Side-chain replacements in a minibinder against an Aerococcus transcobalamin-like domain protein

The starting design was a 73-residue minibinder that lay against its target, a transcobalamin-like C-terminal domain-containing protein from Aerococcus, using strands, loops and helices. All structures and outcomes described here came from a computational model and remain unverified by experiment.

Target sequence: MKKGLWKFFLGLLMIAGLGACQQNVKPQEDLTIQVYVDGKLLEDKSLPKEEVIGETLLDVMADHYELETDGHYIQAINGYREDPLAKRWWRYELNQESSDIPLDQVQIERGDQVVWKLDKIS

Starting design: GKTIYIFNMGDGIKAVIVHDPDSGEMPALFLIESEDVKNLKTEKEYRKNAIFHRRISKEIFELLLKNYPYEKL

The two are predicted to dock like this:
């Protein structure tokens, strides 16, 4: 009979411990954008969610970087231009997954993470 | 209809471009390892096997046509 009460008290302690651990994790709600060229991080921005939620990725990039674009994809960021003949292409990851979605069709959501990479694809 | 261009770029990667000039869609580019390309025939297969895929402008497509040997399917 006393074994059941012991298990109940242990369960309560475990619940309290989990709550405390979660408070040490900062929720990310802002948009983060990193820009790499040849494996070197050149730009690292955090943009407040209030400024970017509901905007397209194209518009956000155009507001914060010097771009060359065809309206769907980016050919240059801050003067770093892709070079198709050298197999150097701009590509991006959205939330750690490679994406080929046109930028004007990507709507920014709370806590999105965008990583741009320009390097040779081989 | 759709035409498939396979470009020899000289380094073990083929550039495959699928283009329909009548459709208004941008040409689709797929970078695929040369050994994998031989067994592929459709845009869906190219996309599934590509190490990189993107729509490209006509200017980029014409640049590749001008600078690399290619075959049509």
């Amino acid at each position: 009979m006393k074994k059941g009460l012991w298990k109940f008290f242990l369960g309560l302690l475990m619940i309290a411990g989990l709550g405390a651990c979660q408070q040490n994790v900062k929720p990310q709600e802002d948009l983060t954008i990193q820009v790499y060229v040849d494996g070197k991080l050149l730009e690292d921005k955090s943009l407040p969610k209030e400024e970017v939620i509901g905007e397209t990725l194209l518009d956000v990039m155009a507001d914060h970087y010097e771009l060359e674009t065809d309206g769907h994809y980016i050919q240059a960021i801050n003067g770093y231009r892709e070079d198709p003949l050298a197999k150097r292409w701009w590509r991006y990851e959205l939330n750690q997954e490679s994406s080929d979605i046109p930028l004007d069709q990507v709507q920014i959501e709370r806590g999105d993470q965008v990583v741009w990479k320009l390097d040779k694809i081989s | 209809g759709k035409t498939i261009y396979i470009f020899n770029m000289g380094d073990g990667i083929k550039a495959v471009i699928v283009h329909d000039p009548d459709s208004g869609e941008m040409p689709a580019l797929f970078l695929i390892e040369s050994e994998d390309v031989k067994n592929l025939k459709t845009e869906k297969e190219y996309r599934k096997n590509a190490i990189f895929h993107r729509r490209i402008s006509k200017e980029i497509f014409e640049l590749l046509l001008k600078n690399y040997p290619y075959e049509k399917l």

The binder's fourth strand ran across the site, with I51 and F52 against target I121, H53 hydrogen-bonded to target D100, and R54 and R55 against target Y73. Binder L29, F52, R54, I56 and I60 gathered around target W89, while the third helix and following loop covered target P84 and L85. Salt bridges joined binder D11, R47 and R54 to target K87, D100 and E82, respectively. Each variant was made from, and compared with, the incumbent, the best design up to that point.

The first variant, R to I at position 54, was predicted to impair binding severely. The arginine had lain against target Y73 and W89 while pairing with target E82, and with isoleucine no reliable complex emerged. A short, branched side chain probably could supply neither the reach nor the charge that this mixed aromatic and acidic site suited.

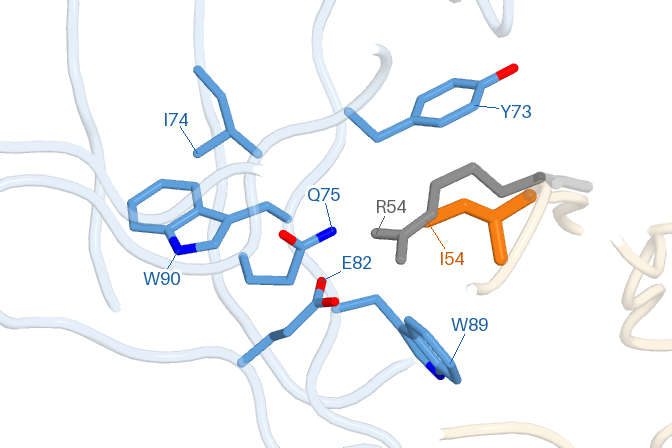
R to I at position 54, laid onto the earlier pose near target Y73, E82 and W89, with the old side chain gray, the new one orange and target residues blue. Dashes in these pictures mark polar contacts in a single prediction; a bond that most other predictions lack is treated as absent in the text.

Replacing F with A at position 52 and L with E at position 63 was predicted to impair binding greatly, leaving the binder's placement uncertain. Binder F52 had spanned target W89 and I121, and binder L63 had met target L85 from the third helix. Removing the ring and putting a charge beside a leucine could each have cost hydrophobic contact.

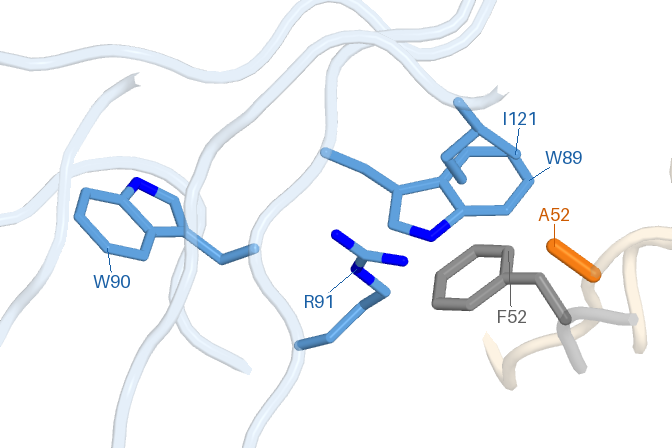
F to A at position 52, with target W89, R91 and I121.

A large impairment of binding was predicted for I to W at position 51 with I to V at position 60. On the fourth strand, the tryptophan only grazed target I121 and S122, where isoleucine had packed against the former. The helical valine still met target P84 and W89. These modest contact changes did not explain so large a loss.

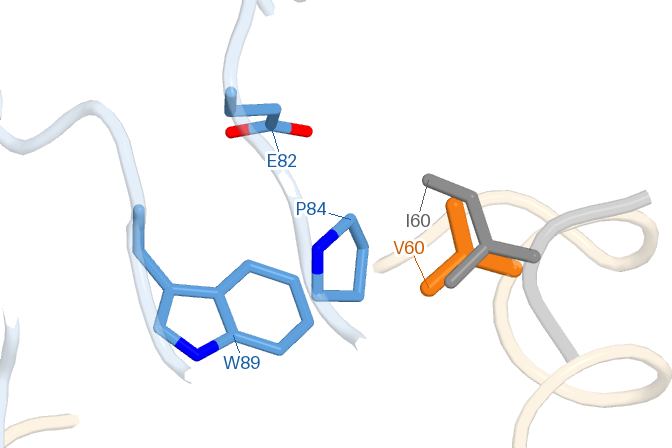
I to V at position 60, with target E82, P84 and W89.

L to Y at position 31, together with F to I at position 52, was predicted to impair binding. Both strand residues kept their contact with target I121. The tyrosine also reached target K87 and hydrogen-bonded to target W89, and the isoleucine touched target W89 and R91. Binder H53 and L64 gained contacts, while binder I51 lost target I121. The added contacts may have fitted less well than the original leucine and flat ring.

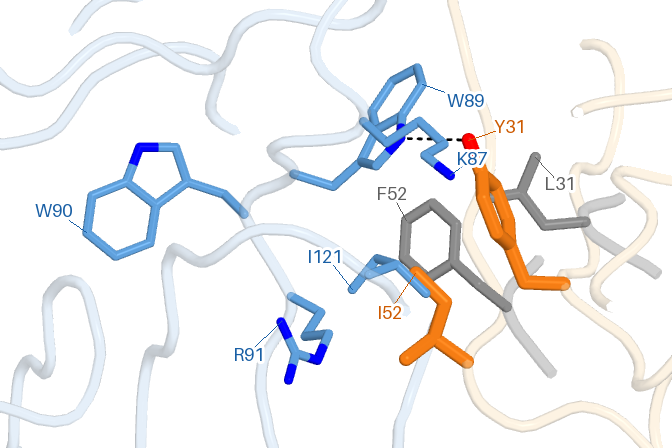
F to I at position 52 and L to Y at position 31, with target K87, W89, R91 and I121.

The next variant combined D to N at position 11, L to M at position 31 and N to L at position 67, and was predicted to impair binding sharply. No dependable pose was found. Neutral asparagine could not keep the loop's salt bridge to target K87, but the altered side chains facing target I121 and L85 might equally have contributed.

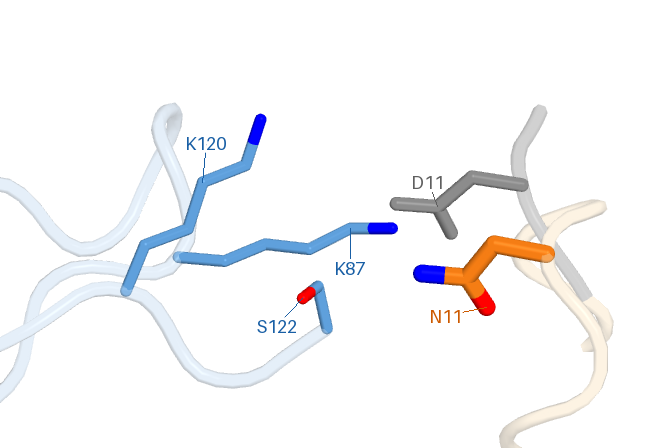
D to N at position 11, with target K87, K120 and S122.

I to T at position 60 left predicted binding about the same. Threonine touched target P84 and W89 as isoleucine had, so this helical position accepted a smaller, more polar branched residue. That hinted that the earlier valine had not, by itself, caused its variant's loss.

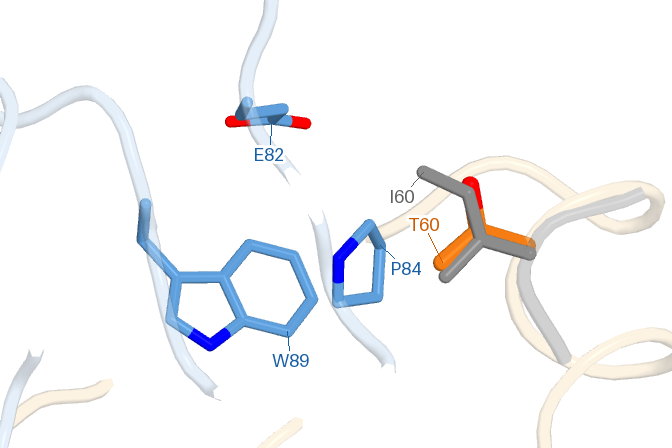
I to T at position 60, with target E82, P84 and W89.

L to Y at position 64 was predicted to improve binding. The leucine, on the third helix, had scarcely reached target P84 and L85. Tyrosine lay against target W89 and formed a hydrogen bond with the backbone of target P84, suggesting that the longer aromatic side chain filled unused space. This variant became the incumbent.

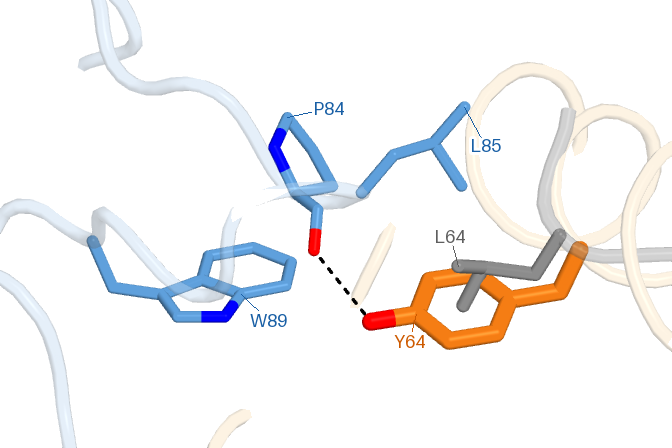
L to Y at position 64, with target P84, L85 and W89.

Combining D to E at position 11, F to E at position 52 and L to V at position 63 was predicted to impair binding heavily. The complex could not be modelled with confidence. In the incumbent, binder F52 lay among target W89, R91 and I121, a largely nonpolar setting that probably suited a carboxylate poorly. The lengthened partner of target K87 and shortened partner of target L85 could also have mattered.

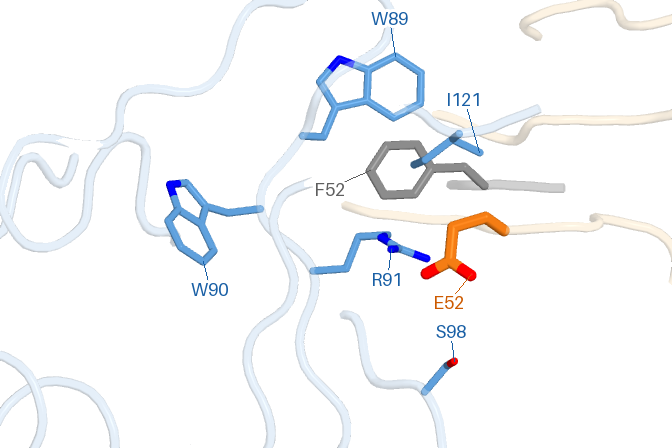
F to E at position 52, with target W89, R91 and I121.

Predicted binding was also greatly impaired by M to Q at position 9, F to Y at position 52 and Y to N at position 64. No credible arrangement remained. All three raised polarity at packing positions: the loop methionine against target K87, the phenylalanine against target W89 and I121, and the tyrosine against target W89. Their separate effects were unresolved.

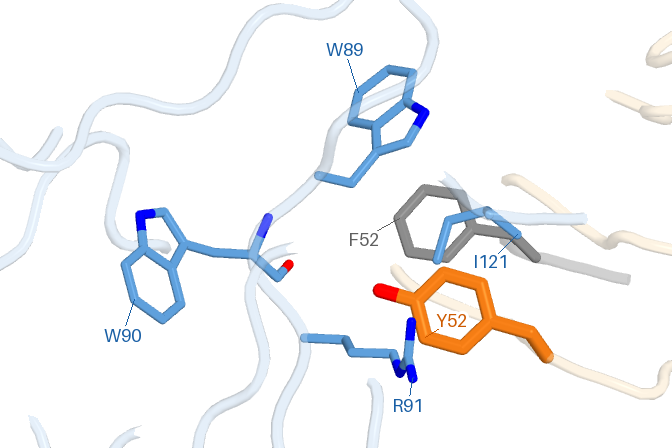
F to Y at position 52, with target W89, R91 and I121.

Three replacements in the fourth strand, I to L at position 51, H to P at position 53 and R to P at position 55, made little difference to predicted binding. Binder L51 barely reached target I121, binder P53 lacked the histidine's hydrogen bond to target D100, and binder P55 stayed against target Y73. Binder M26 also left target H72. The lost contacts appeared dispensable, and the strand accepted two prolines despite their restricted backbone geometry.

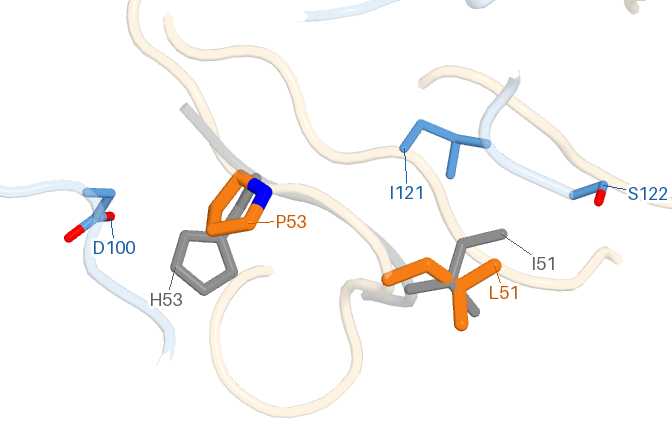
I to L at position 51 and H to P at position 53, with target D100, I121 and S122.

On its own, L to F at position 63 was predicted to impair binding severely. The ring added target P84 to the existing contact with target L85. However, binder Y64 lost its hydrogen bond, binder N67 left target L85, and binder I13 lost a contact with target K87. The bulkier residue may have displaced the helix from its close fit.

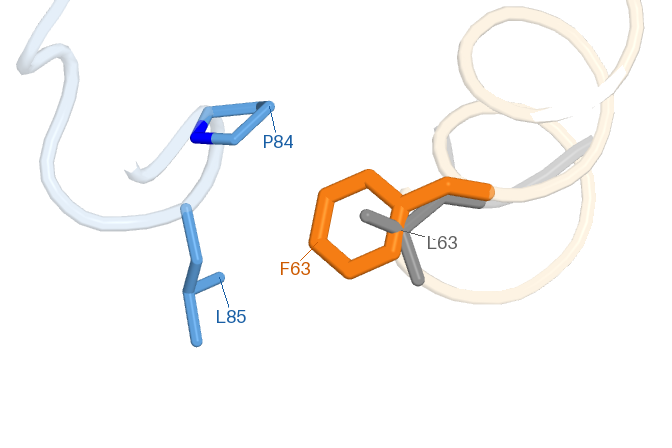
L to F at position 63, with target P84 and L85.

Predicted binding was essentially unchanged by R to K at position 55. Both residues lay against target Y73 without forming a salt bridge, so arginine's guanidinium group seemed unnecessary there.

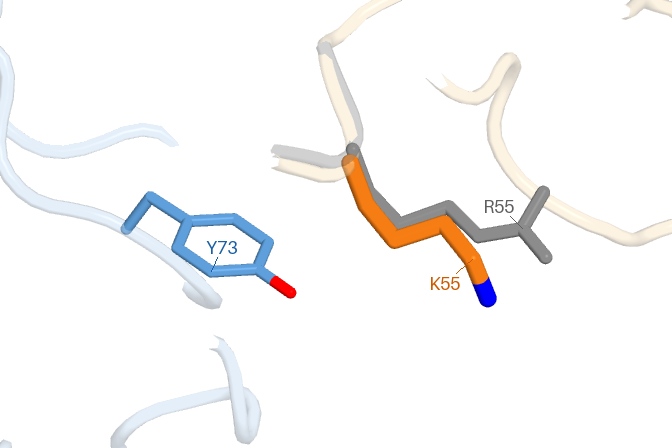
R to K at position 55, with target Y73.

I to R at position 56 with N to R at position 67 was predicted to impair binding. Binder R56, in the loop after the fourth strand, met target H72 and Y73 in place of W89, while binder R67 stayed on target L85. Binder Y64 gained target L85, but binder I13, M26 and R55 lost contacts. Giving up nonpolar cover on the target tryptophan was a plausible, though not isolated, cause.

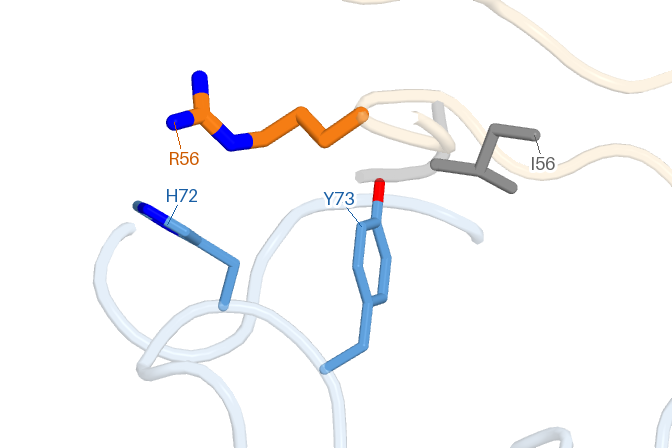
I to R at position 56, with the old binder laid onto the new pose near target H72 and Y73.

A variant carrying T to E at position 3, R to E at position 55 and Y to F at position 64 had about the same predicted binding as the incumbent. Position 3 made no lasting target contact, and binder E55 still met target Y73 despite the reversed charge. Binder F64 rested on target P84 and L85 without a hydrogen bond, while binder M26 and I60 lost target H72 and W89, respectively. The ring at position 64 therefore seemed more important than its hydroxyl.

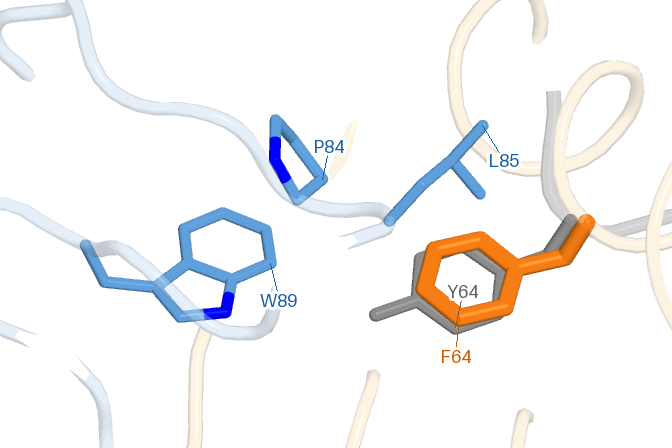
Y to F at position 64, with target P84, L85 and W89.

Pairing H to P at position 53 with R to Q at position 55 was predicted to improve binding. Proline touched target D100 without the histidine's hydrogen bond, and glutamine both packed against and hydrogen-bonded to target Y73. Binder Y64 lost its contact with target W89. The new amide bond may have helped, although neither replacement was tested alone. Both were carried into the new incumbent.

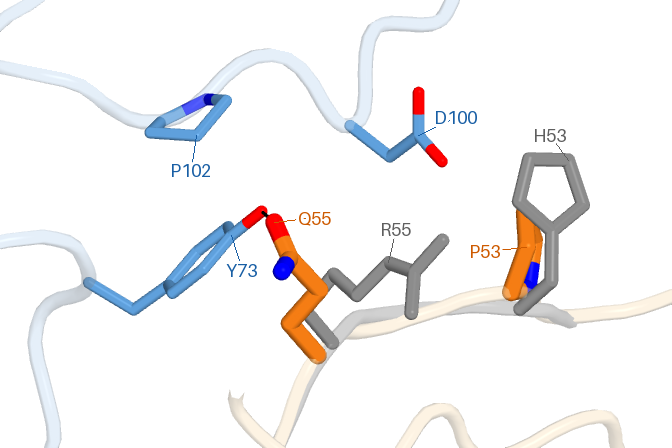
R to Q at position 55 and H to P at position 53, with target Y73, D100 and P102.

L to W at position 29, I to L at position 51 and Y to F at position 64 were together predicted to impair binding greatly. The model found no trustworthy pose. The latter two had each been tolerated in other combinations, which pointed tentatively to position 29. There, on the third strand, tryptophan may have been too large for the space leucine occupied against target W89.

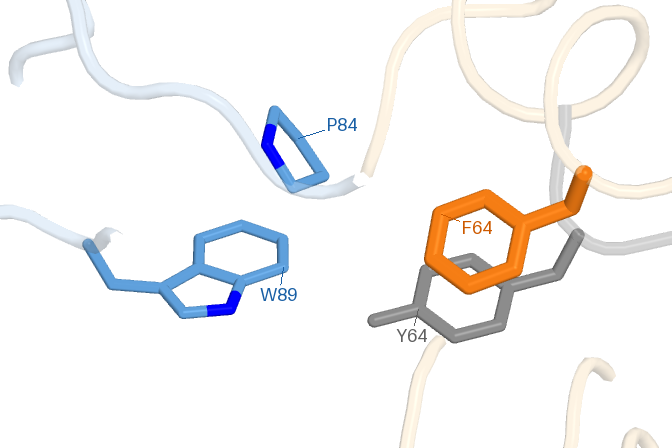
Y to F at position 64, with target P84 and W89.

Binding was predicted to be impaired by M to L at position 9, M to R at position 26 and I to L at position 60. Both leucines kept their predecessors' contacts. The loop arginine stayed on target H72, reached target Y73 and formed a salt bridge with target D70, and binder R54 and Y64 also gained contacts. Yet binder I13, I56 and L63 lost target K87, W89 and L85, respectively. The gains apparently did not compensate for this lost packing.

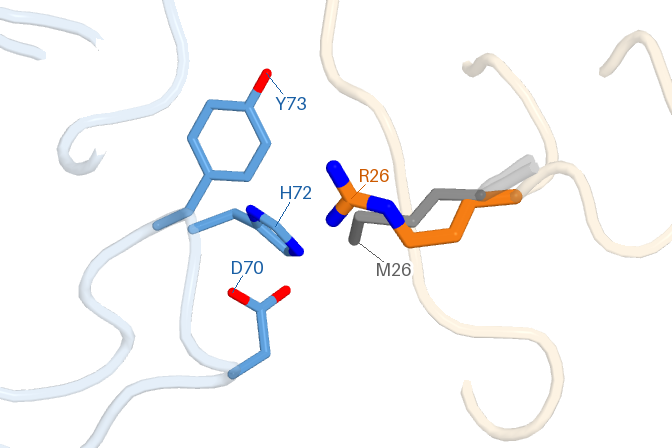
M to R at position 26, with target D70, H72 and Y73.

H to Y at position 19, I to L at position 51 and Y to L at position 68 were together predicted to improve binding. Position 19 remained without steady target contact, and binder L51 only brushed target I121 and S122. Binder L68 kept touching target L85 but lacked the tyrosine's hydrogen bond to that residue's backbone. Binder M9, L31 and Y64 gained contacts with target L85, K87 and P84, respectively, suggesting a closer overall fit that could not be assigned to one replacement. This variant became the incumbent.

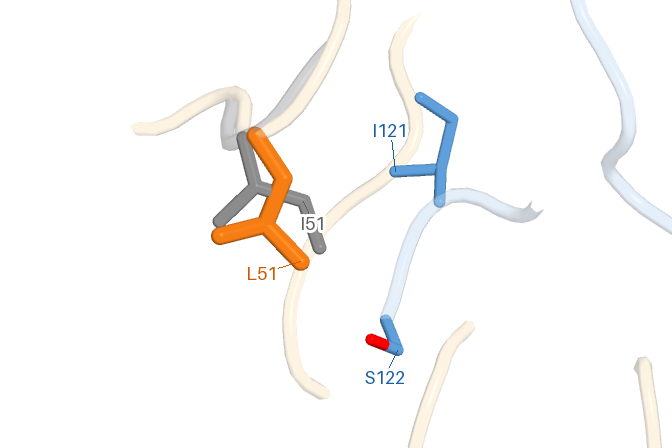
I to L at position 51, with target I121 and S122.

L to K at position 31 was predicted to impair binding drastically, and no reliable complex was obtained. The leucine had packed against target K87 and I121. Lysine probably placed a positive charge in nonpolar surroundings and close to a like charge.

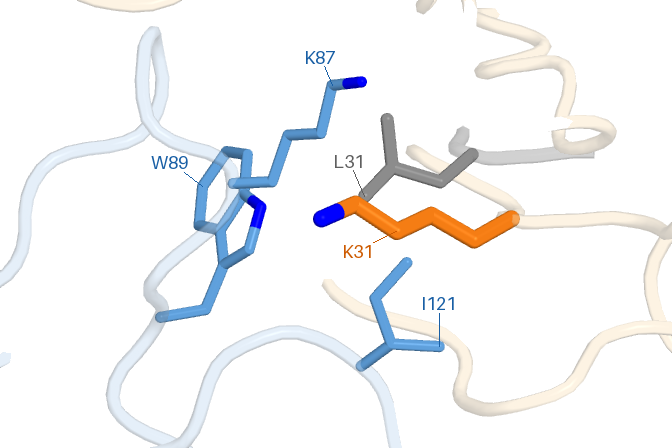
L to K at position 31, with target K87, W89 and I121.

The best design was the last incumbent, with Y19, L51, P53, Q55, Y64 and L68 in place of the starting residues. Its interface was modelled with confidence, and it was predicted to improve binding greatly over the starting design.

Final design: GKTIYIFNMGDGIKAVIVYDPDSGEMPALFLIESEDVKNLKTEKEYRKNALFPRQISKEIFELYLKNLPYEKL

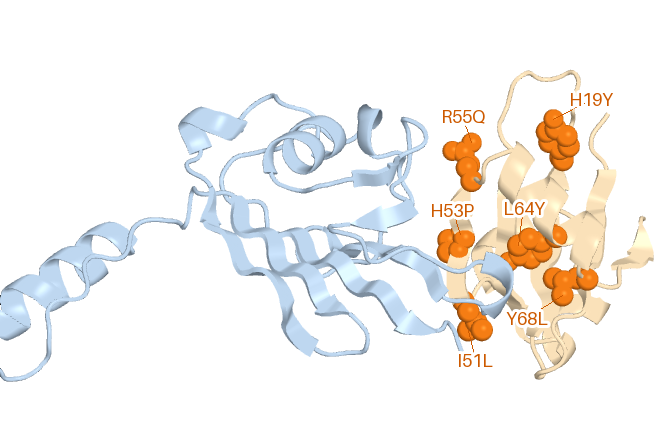
The whole final complex, with the target pale blue, the binder pale orange and side chains that differ from the start as orange spheres.

Overall, the predictions favored close-fitting nonpolar cover over target W89, I121, P84 and L85. Single replacements supported R54 in the binder, between target Y73, W89 and E82, as well as leucines at positions 31 and 63 and tyrosine at position 64, where phenylalanine was tolerated in one combination. Evidence for keeping binder L29, F52 and I56 around target W89, and D11 opposite target K87, came only from combined replacements. Positions 51, 53, 55 and 60 allowed more variation, with P53 and Q55 favored as a pair and Q55 bonding to target Y73. The predictions argued against shortening and neutralizing position 54, placing a positive charge at position 31, and adding bulk at position 63 or, less certainly, position 29. Extra hydrogen bonds or salt bridges were not favored when they came with disturbed packing.